Q: The target is a peptidase inhibitor family I36 protein from Amycolatopsis: MIHARTGRHARRGRGITALSLAIGLSFATAPTAAAAAPEEHCVYSVTSQTYDCYDTVDQAHARGERLASASAEIIGGMVFEHINYGGRSLTLLVPEPCPKNDLVDFWFPLEDHVLRNEISSVQGWSTCWVWLYRQDGSREGPYRGDHADVGSHINDETWVVGLS

The starting design is a 73-residue minibinder: MTHKQLVIFFKNFLENDGFMSEDVEKVLKKMEKSTDPDEQEELLLELAELMKDHPRVHQALTQIISKFLEDNQ

The predicted pose of the binder on its target:
């Protein structure tokens, strides 16, 4: 568990949204959505183009499966902050199993607070293979199935995830 | 991400995924030379428009462009 980190960001006192004030050392911005501290385990729906974040990977995974049932989406992949599927996580929902057409079919531009430059392990789900794009648009992959370590050549360098 | 970085990103991204065409290459070359922010934005939109017949790519480009503009505010 990330002991020191629970005290800083995972403070669920985000009921303090109104308390955006607390980060208002500099008032210069009105960071509406940014005032909410994201949980460590997120789900991204390509259909809604939004993130929903949860305290545990089990909650994120269960939500992703429930959304897949209810919204005709499926889990296409998962990406993780640390090797061996550790740390923060992002579950990627797609509207269909990846077509095996020799093309990347879905892309997920990462946000700074959601694993941008922090991906170390990945899992391909639902026929999908994972591609990792650097800031310069070069890519590594495909990663088929479970990869506990994406390799030093791409580790912590991903800006966009692709599923093929 | 700076304008130069975004040009490099799209050159590699579109080439890797099979969307480089003569028209795309011409727009990317104009973007590479441009120093006018208004022209740069117009060229980004033109690049996305070239992908309109490929909805998934068009969506991805639009998302990336939106992030770039937001990050540079």
């Amino acid at each position: 568990m990330i002991h020191a980190r629970t005290g800083r960001h995972a403070r669920r006192g985000r009921g303090i949204t109104a308390l955006s004030l607390a980060i208002g050392l500099s008032f210069a911005t009105a960071p509406t959505a940014a005032a909410a501290a994201p949980e460590e385990h997120c789900v991204y729906s390509v259909t809604s183009q939004t993130y929903d974040c949860y305290d545990t990977v089990d909650q994120a995974h269960a939500r992703g499966e429930r959304l897949a049932s209810a919204s005709a989406e499926i889990i296409g992949g998962m990406v993780f902050e640390h090797i061996n599927y550790g740390g923060r996580s992002l579950t990627l929902l797609v509207p269909e199993p990846c077509p095996k057409n020799d093309l990347v079919d879905f892309w997920f531009p990462l946000e700074d607070h959601v694993l941008r430059n922090e991906i170390s392990s990945v899992q391909g789900w639902s026929t999908c293979w994972v591609w990792l794009y650097r800031q310069d648009g070069s890519r590594e992959g495909p990663y088929r199935g479970d990869h506990a370590d994406v390799g030093s050549h791409i580790n912590d360098e991903t800006w966009v995830v692709g599923l093929s | 991400m700076t304008h130069k970085q975004l040009v490099i990103f799209f050159k590699n991204f579109l080439e890797n995924d099979g969307f480089m065409s003569e028209d795309v290459e011409k727009v990317l070359k104009k973007m590479e030379k441009s120093t006018d922010p208004d022209e740069q934005e117009e060229l980004l939109l033109e690049l996305a428009e070239l992908m309109k017949d490929h909805p998934r790519v068009h969506q991805a480009l639009t998302q990336i462009i939106s992030k770039f503009l937001e990050d540079n505010q």

Where do they meet?

A: Binder helices 1 and 4 lie against a surface made mostly of strands. There the target presents Trp107, Pro109, Tyr133, Trp159 and Val160, along with charged Glu111, Arg116 and Arg139. All structures and effects here come from computation, with none measured experimentally. Each round changes the parent sequence, the best binder so far.

Q: What does lysine 67 to phenylalanine do?

A: The change is computed to be favorable and enters the parent sequence. In helix 4, Lys67 forms a salt bridge with target Glu111. Phe67 gives that up but packs against target Tyr51, Pro109 and Glu111, while its backbone hydrogen-bonds to Arg116. A ring probably suits this partly nonpolar patch better than a flexible charge.

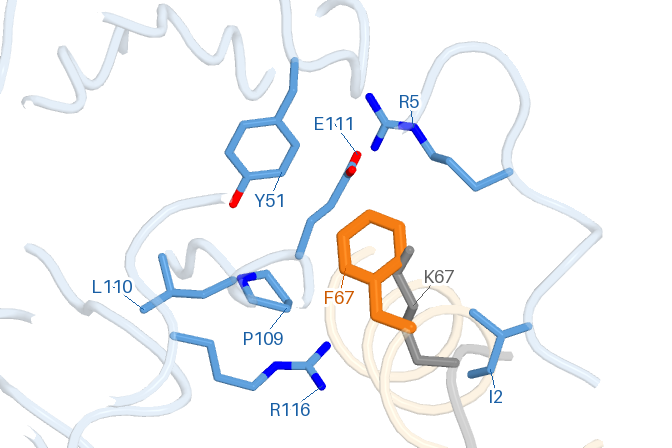
Lysine 67 (gray) to phenylalanine (orange), with target residues including Tyr51, Pro109, Glu111 and Arg116 in blue. Here and below, any dashes link polar atoms that lie close in one sampled model; the discussion ignores those that don't recur across predictions.

Q: And aspartate 71 to methionine?

A: That is computed to be unfavorable. Loop residue Asp71 has no stable contact in the parent sequence. Methionine reaches target Trp159, but the binder shifts, and its Gln59 and Phe68 lose contacts, which may outweigh the gain.

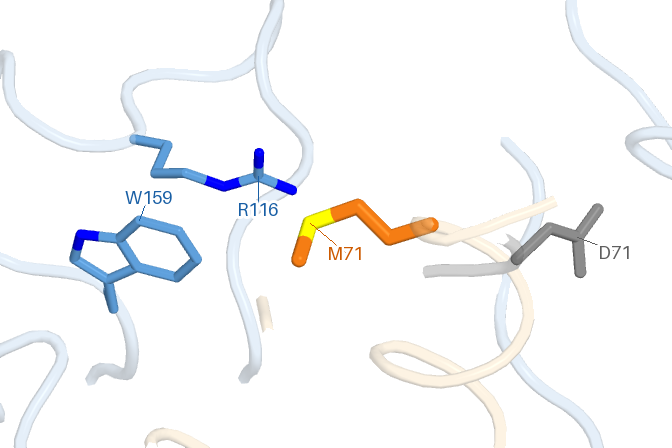
Aspartate 71 to methionine near target Arg116 and Trp159, with the old binder overlaid on the new pose.

Q: What about arginine 56 to asparagine?

A: It is computed to be favorable, so Asn56 is carried forward. This helix 4 position trades a salt bridge with target Glu96 for a hydrogen bond to the backbone of target Asp105, still touching Trp107. A short amide may fit this strand more neatly than a long, mobile arginine.

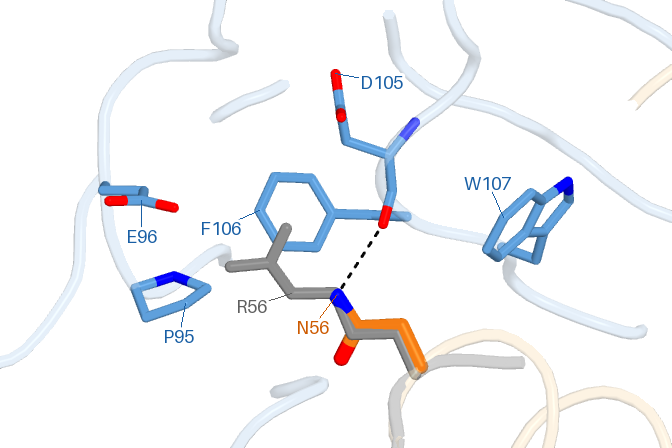
Arginine 56 to asparagine, with target Glu96, Asp105, Phe106 and Trp107.

Q: Does serine 21 to threonine matter?

A: The computed effect is neutral, and serine stays. Neither residue makes lasting contact with the target from this loop.

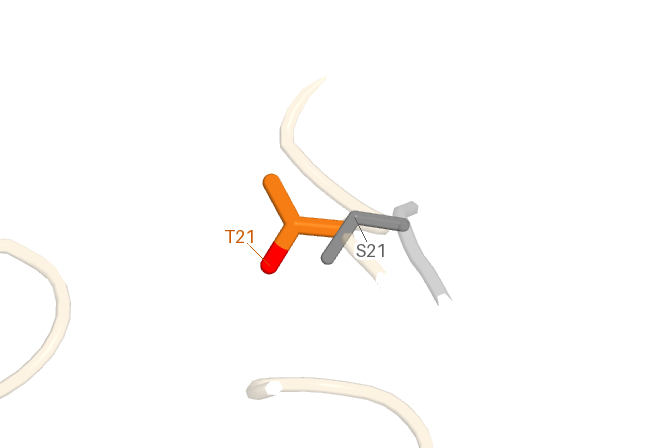
Serine 21 to threonine, with no target residue near enough to draw.

Q: How do glutamine 63 to asparagine and phenylalanine 68 to tyrosine fare together?

A: The pair is computed to be strongly unfavorable. Both sit in helix 4. Gln63 hydrogen-bonds to target Tyr44 and rests on Pro109, whereas the shorter asparagine only grazes them. Phe68 touches target Pro109, Arg116, Trp159 and Val160; tyrosine keeps only Trp159, adding a hydrogen bond to its backbone. This round alone cannot separate the two effects.

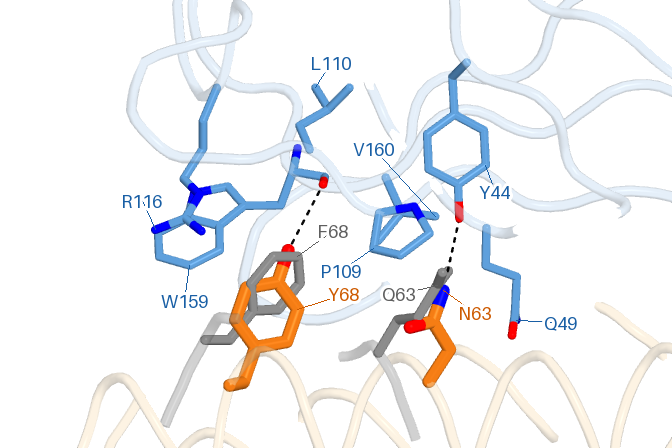
Glutamine 63 to asparagine and phenylalanine 68 to tyrosine, with target Tyr44, Pro109, Trp159 and Val160.

Q: And phenylalanine 68 to tyrosine alone?

A: It is computed to be about neutral, and phenylalanine remains. Tyr68 holds no consistent target contact, though new contacts elsewhere, including binder Asp71 pairing with target Arg116, may compensate. This suggests that the previous penalty comes from shortening Gln63, alone or in combination with tyrosine.

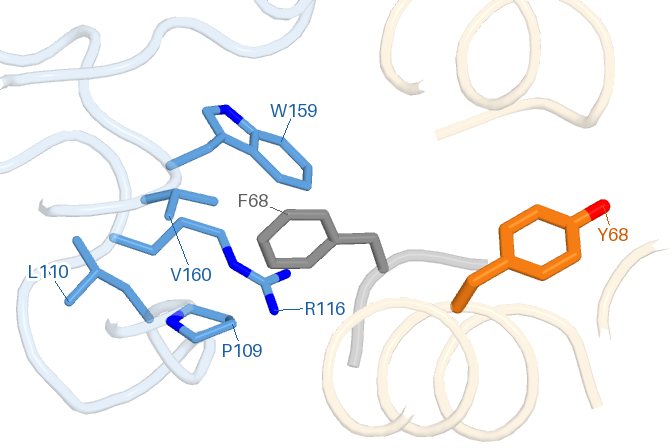
Phenylalanine 68 to tyrosine, with target Pro109, Arg116, Trp159 and Val160.

Q: What happens with phenylalanine 9 to arginine?

A: The result is computed to be unfavorable. From helix 1, Phe9 covers target Asp136, Gly137 and Val160. Arginine gains a salt bridge with target Glu111 and a hydrogen bond to the Gln135 backbone, but leaves Gly137 and Val160. The polar gains apparently cannot replace that packing.

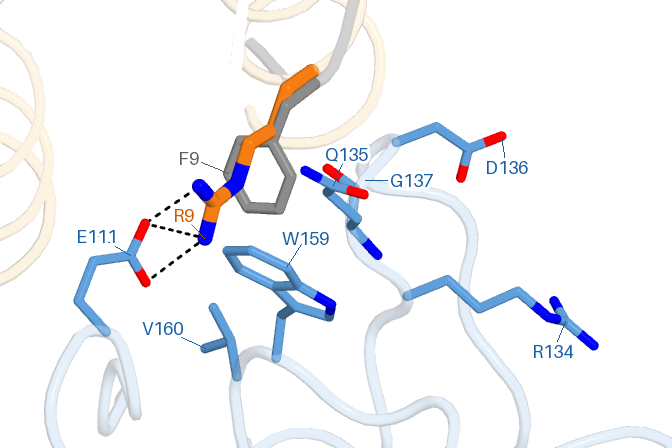
Phenylalanine 9 to arginine, with target Glu111, Gln135, Asp136, Gly137 and Val160.

Q: And phenylalanine 9 to methionine?

A: This one is computed to be strongly unfavorable. Methionine touches only target Gln135, losing all three of the ring's partners. Since charged and nonpolar replacements both fall short, the flat aromatic shape seems to matter, plausibly because glycine leaves the target backbone open to close packing.

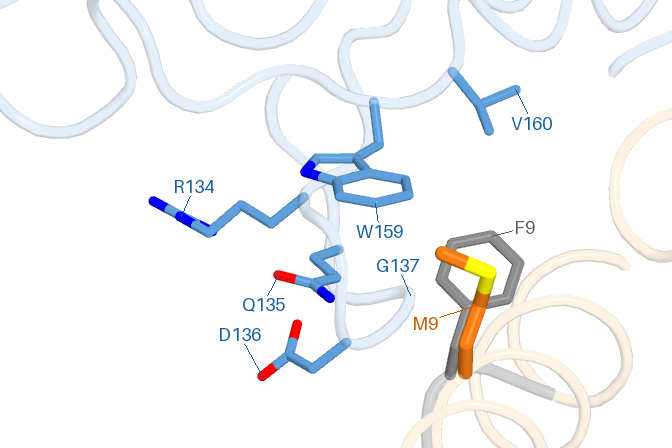
Phenylalanine 9 to methionine, with target Gln135, Asp136, Gly137 and Val160.

Q: How about leucine 61 to isoleucine with phenylalanine 67 to tyrosine?

A: Together they are computed to be favorable, and both join the parent sequence. Position 61, in helix 4, stays off the target either way. Tyr67 keeps the ring's contacts with target Pro109, Glu111 and Arg116, and touches Tyr51, which Phe67 no longer does in the parent sequence. That packing may help, but so might isoleucine within the binder, so neither earns sole credit.

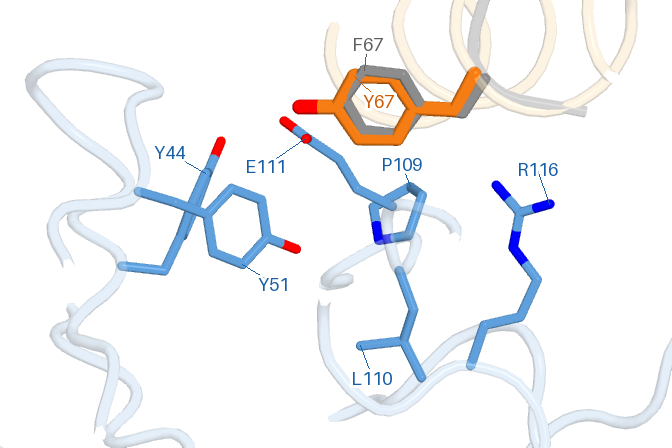
Phenylalanine 67 to tyrosine, with target Tyr51, Pro109, Glu111 and Arg116.

Q: What of asparagine 12 to serine with phenylalanine 19 to arginine?

A: The combination is computed to be strongly unfavorable. In helix 1, serine moves Asn12's hydrogen bond from the backbone of target Asp136 to that of Gly137. Loop residue Phe19 rests on target Trp107, while arginine instead bonds to the Val104 backbone. Binder Asn56 also loses Trp107. Uncovering that tryptophan is a plausible cost, though either change could be responsible.

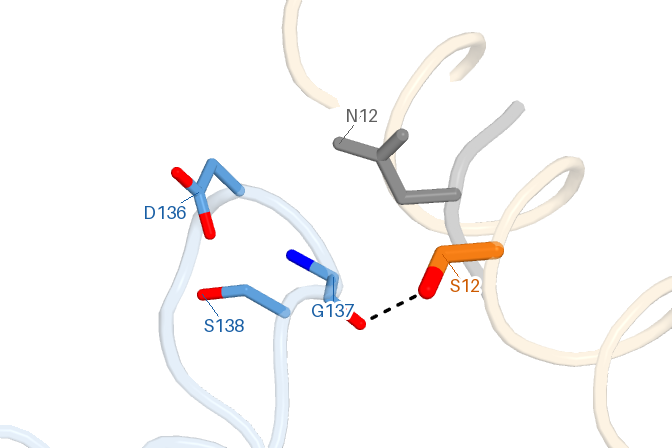
Asparagine 12 to serine, with target Asp136, Gly137 and Ser138.

Q: What does phenylalanine 13 to glutamate do?

A: It is computed to be strongly unfavorable. Like Phe13 in helix 1, glutamate touches target Trp107 and Tyr133, but the binder repositions, and its Asn56 and Gln63 lose their hydrogen bonds. A carboxylate against these rings probably sheds water without finding a compensating charge.

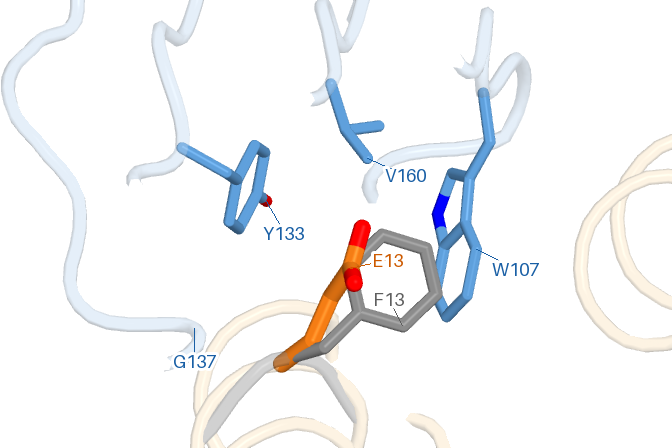
Phenylalanine 13 to glutamate beside target Trp107 and Tyr133, with the old binder overlaid on the new pose.

Q: And glutamine 59 to phenylalanine?

A: The swap is computed to be unfavorable. Gln59, in helix 4, hydrogen-bonds to target Gln49 and the backbone of Val46. Phenylalanine still leans on Gln49 but can make neither bond, so this edge of the site appears to prefer a polar partner.

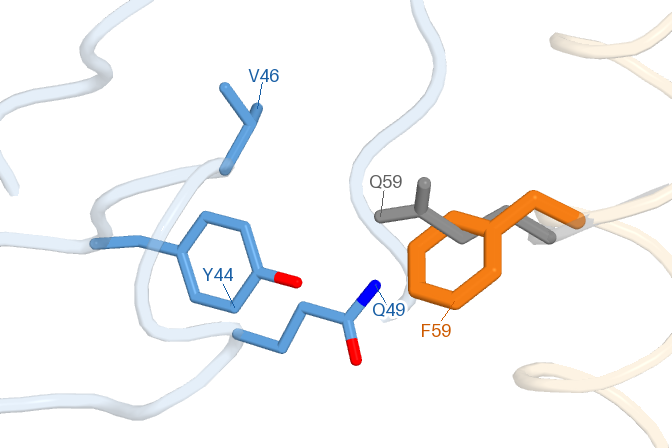
Glutamine 59 to phenylalanine, with target Tyr44, Val46 and Gln49.

Q: How does alanine 60 to glutamine fare?

A: A strongly unfavorable effect is computed. Ala60 sits in helix 4 directly against target Trp107. Glutamine keeps that contact and adds a hydrogen bond to the tryptophan's backbone, yet binder Phe19 and Asn56 both come away from Trp107. The extra bulk likely crowds out its neighbors.

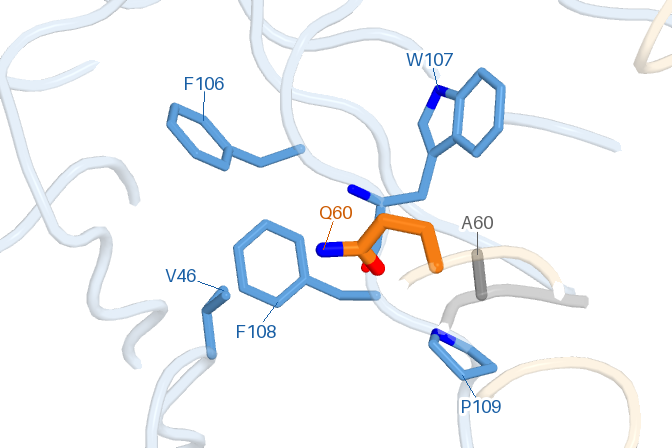
Alanine 60 to glutamine, with target Phe106, Trp107 and Pro109.

Q: What about isoleucine 64 to methionine with phenylalanine 68 to methionine?

A: These helix 4 changes are jointly computed to be unfavorable. Met64 retains isoleucine's contacts with target Pro109 and Val160, while Met68 keeps only Trp159. Flexible chains may pack less snugly, but tyrosine also sheds contacts at position 68 without a clear penalty, so the contacts leave the cause unsettled.

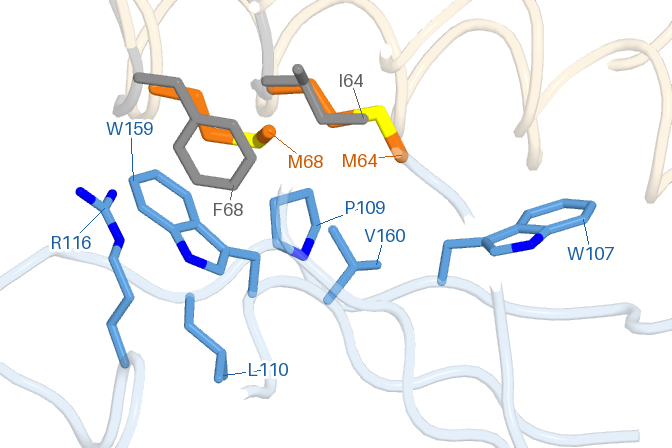
Isoleucine 64 and phenylalanine 68, each to methionine, with target Pro109, Arg116, Trp159 and Val160.

Q: And isoleucine 64 to proline?

A: Proline is computed to be strongly unfavorable. It loses target Pro109 and Val160 and merely brushes Glu111. Lacking a backbone amide hydrogen, it may also distort helix 4, consistent with binder Asn56 and Gln59 losing contacts.

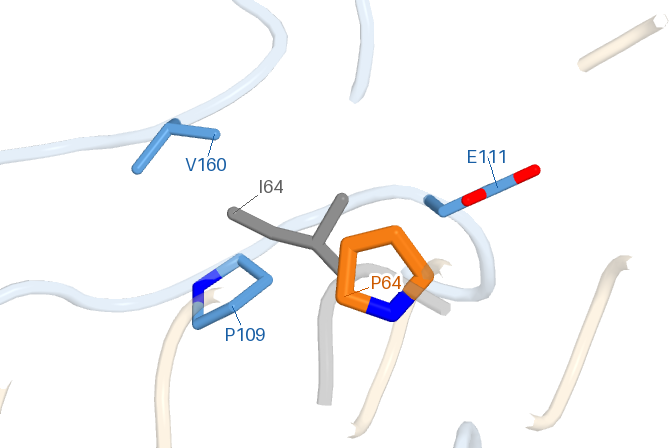
Isoleucine 64 to proline, with target Pro109, Glu111 and Val160.

Q: What does phenylalanine 19 to alanine do?

A: That change is computed to be unfavorable. Alanine no longer reaches target Trp107 from the loop. Arginine also gives up this contact in the earlier pair, supporting the inference that the ring's packing is useful.

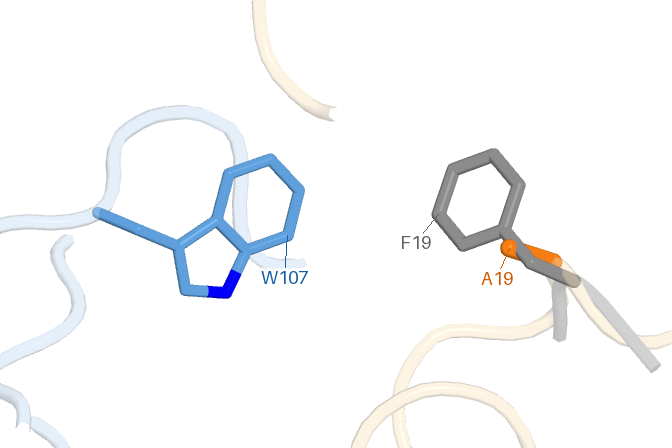
Phenylalanine 19 to alanine, with target Trp107.

Q: Which design is best overall?

A: The one carrying Asn56, Ile61 and Tyr67. It is computed to be far more favorable than the start, with a confidently predicted interface.

Its sequence is: MTHKQLVIFFKNFLENDGFMSEDVEKVLKKMEKSTDPDEQEELLLELAELMKDHPNVHQAITQIISYFLEDNQ

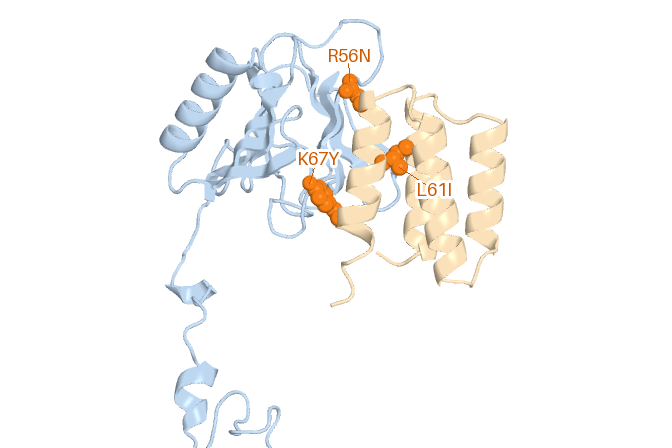
The final complex, with the target pale blue, the binder pale orange and the side chains that differ from the start as orange spheres.

Q: So what does this target want from a binder?

A: The predictions favor aromatic rings at binder positions 9, against target Gly137 and Val160; 13 and 19, against Trp107; and 67, against Tyr51 and Pro109. Between them, position 60 appears best kept small and position 64 nonpolar and compatible with a helix.

Around that packing, they favor amides of suitable length: binder Asn56 for the target Asp105 backbone, Gln59 for Val46 and Gln49, and probably Gln63 for Tyr44. Binder Asn12, Asn16 and Asp17 also make polar contacts along target Asp136 to Arg139, though no round isolates their value.

They disfavor charge at binder positions 9 and 13, bulk at 60, proline in helix 4, and added hydrogen bonds or salt bridges that cost packing on the target's nonpolar surface.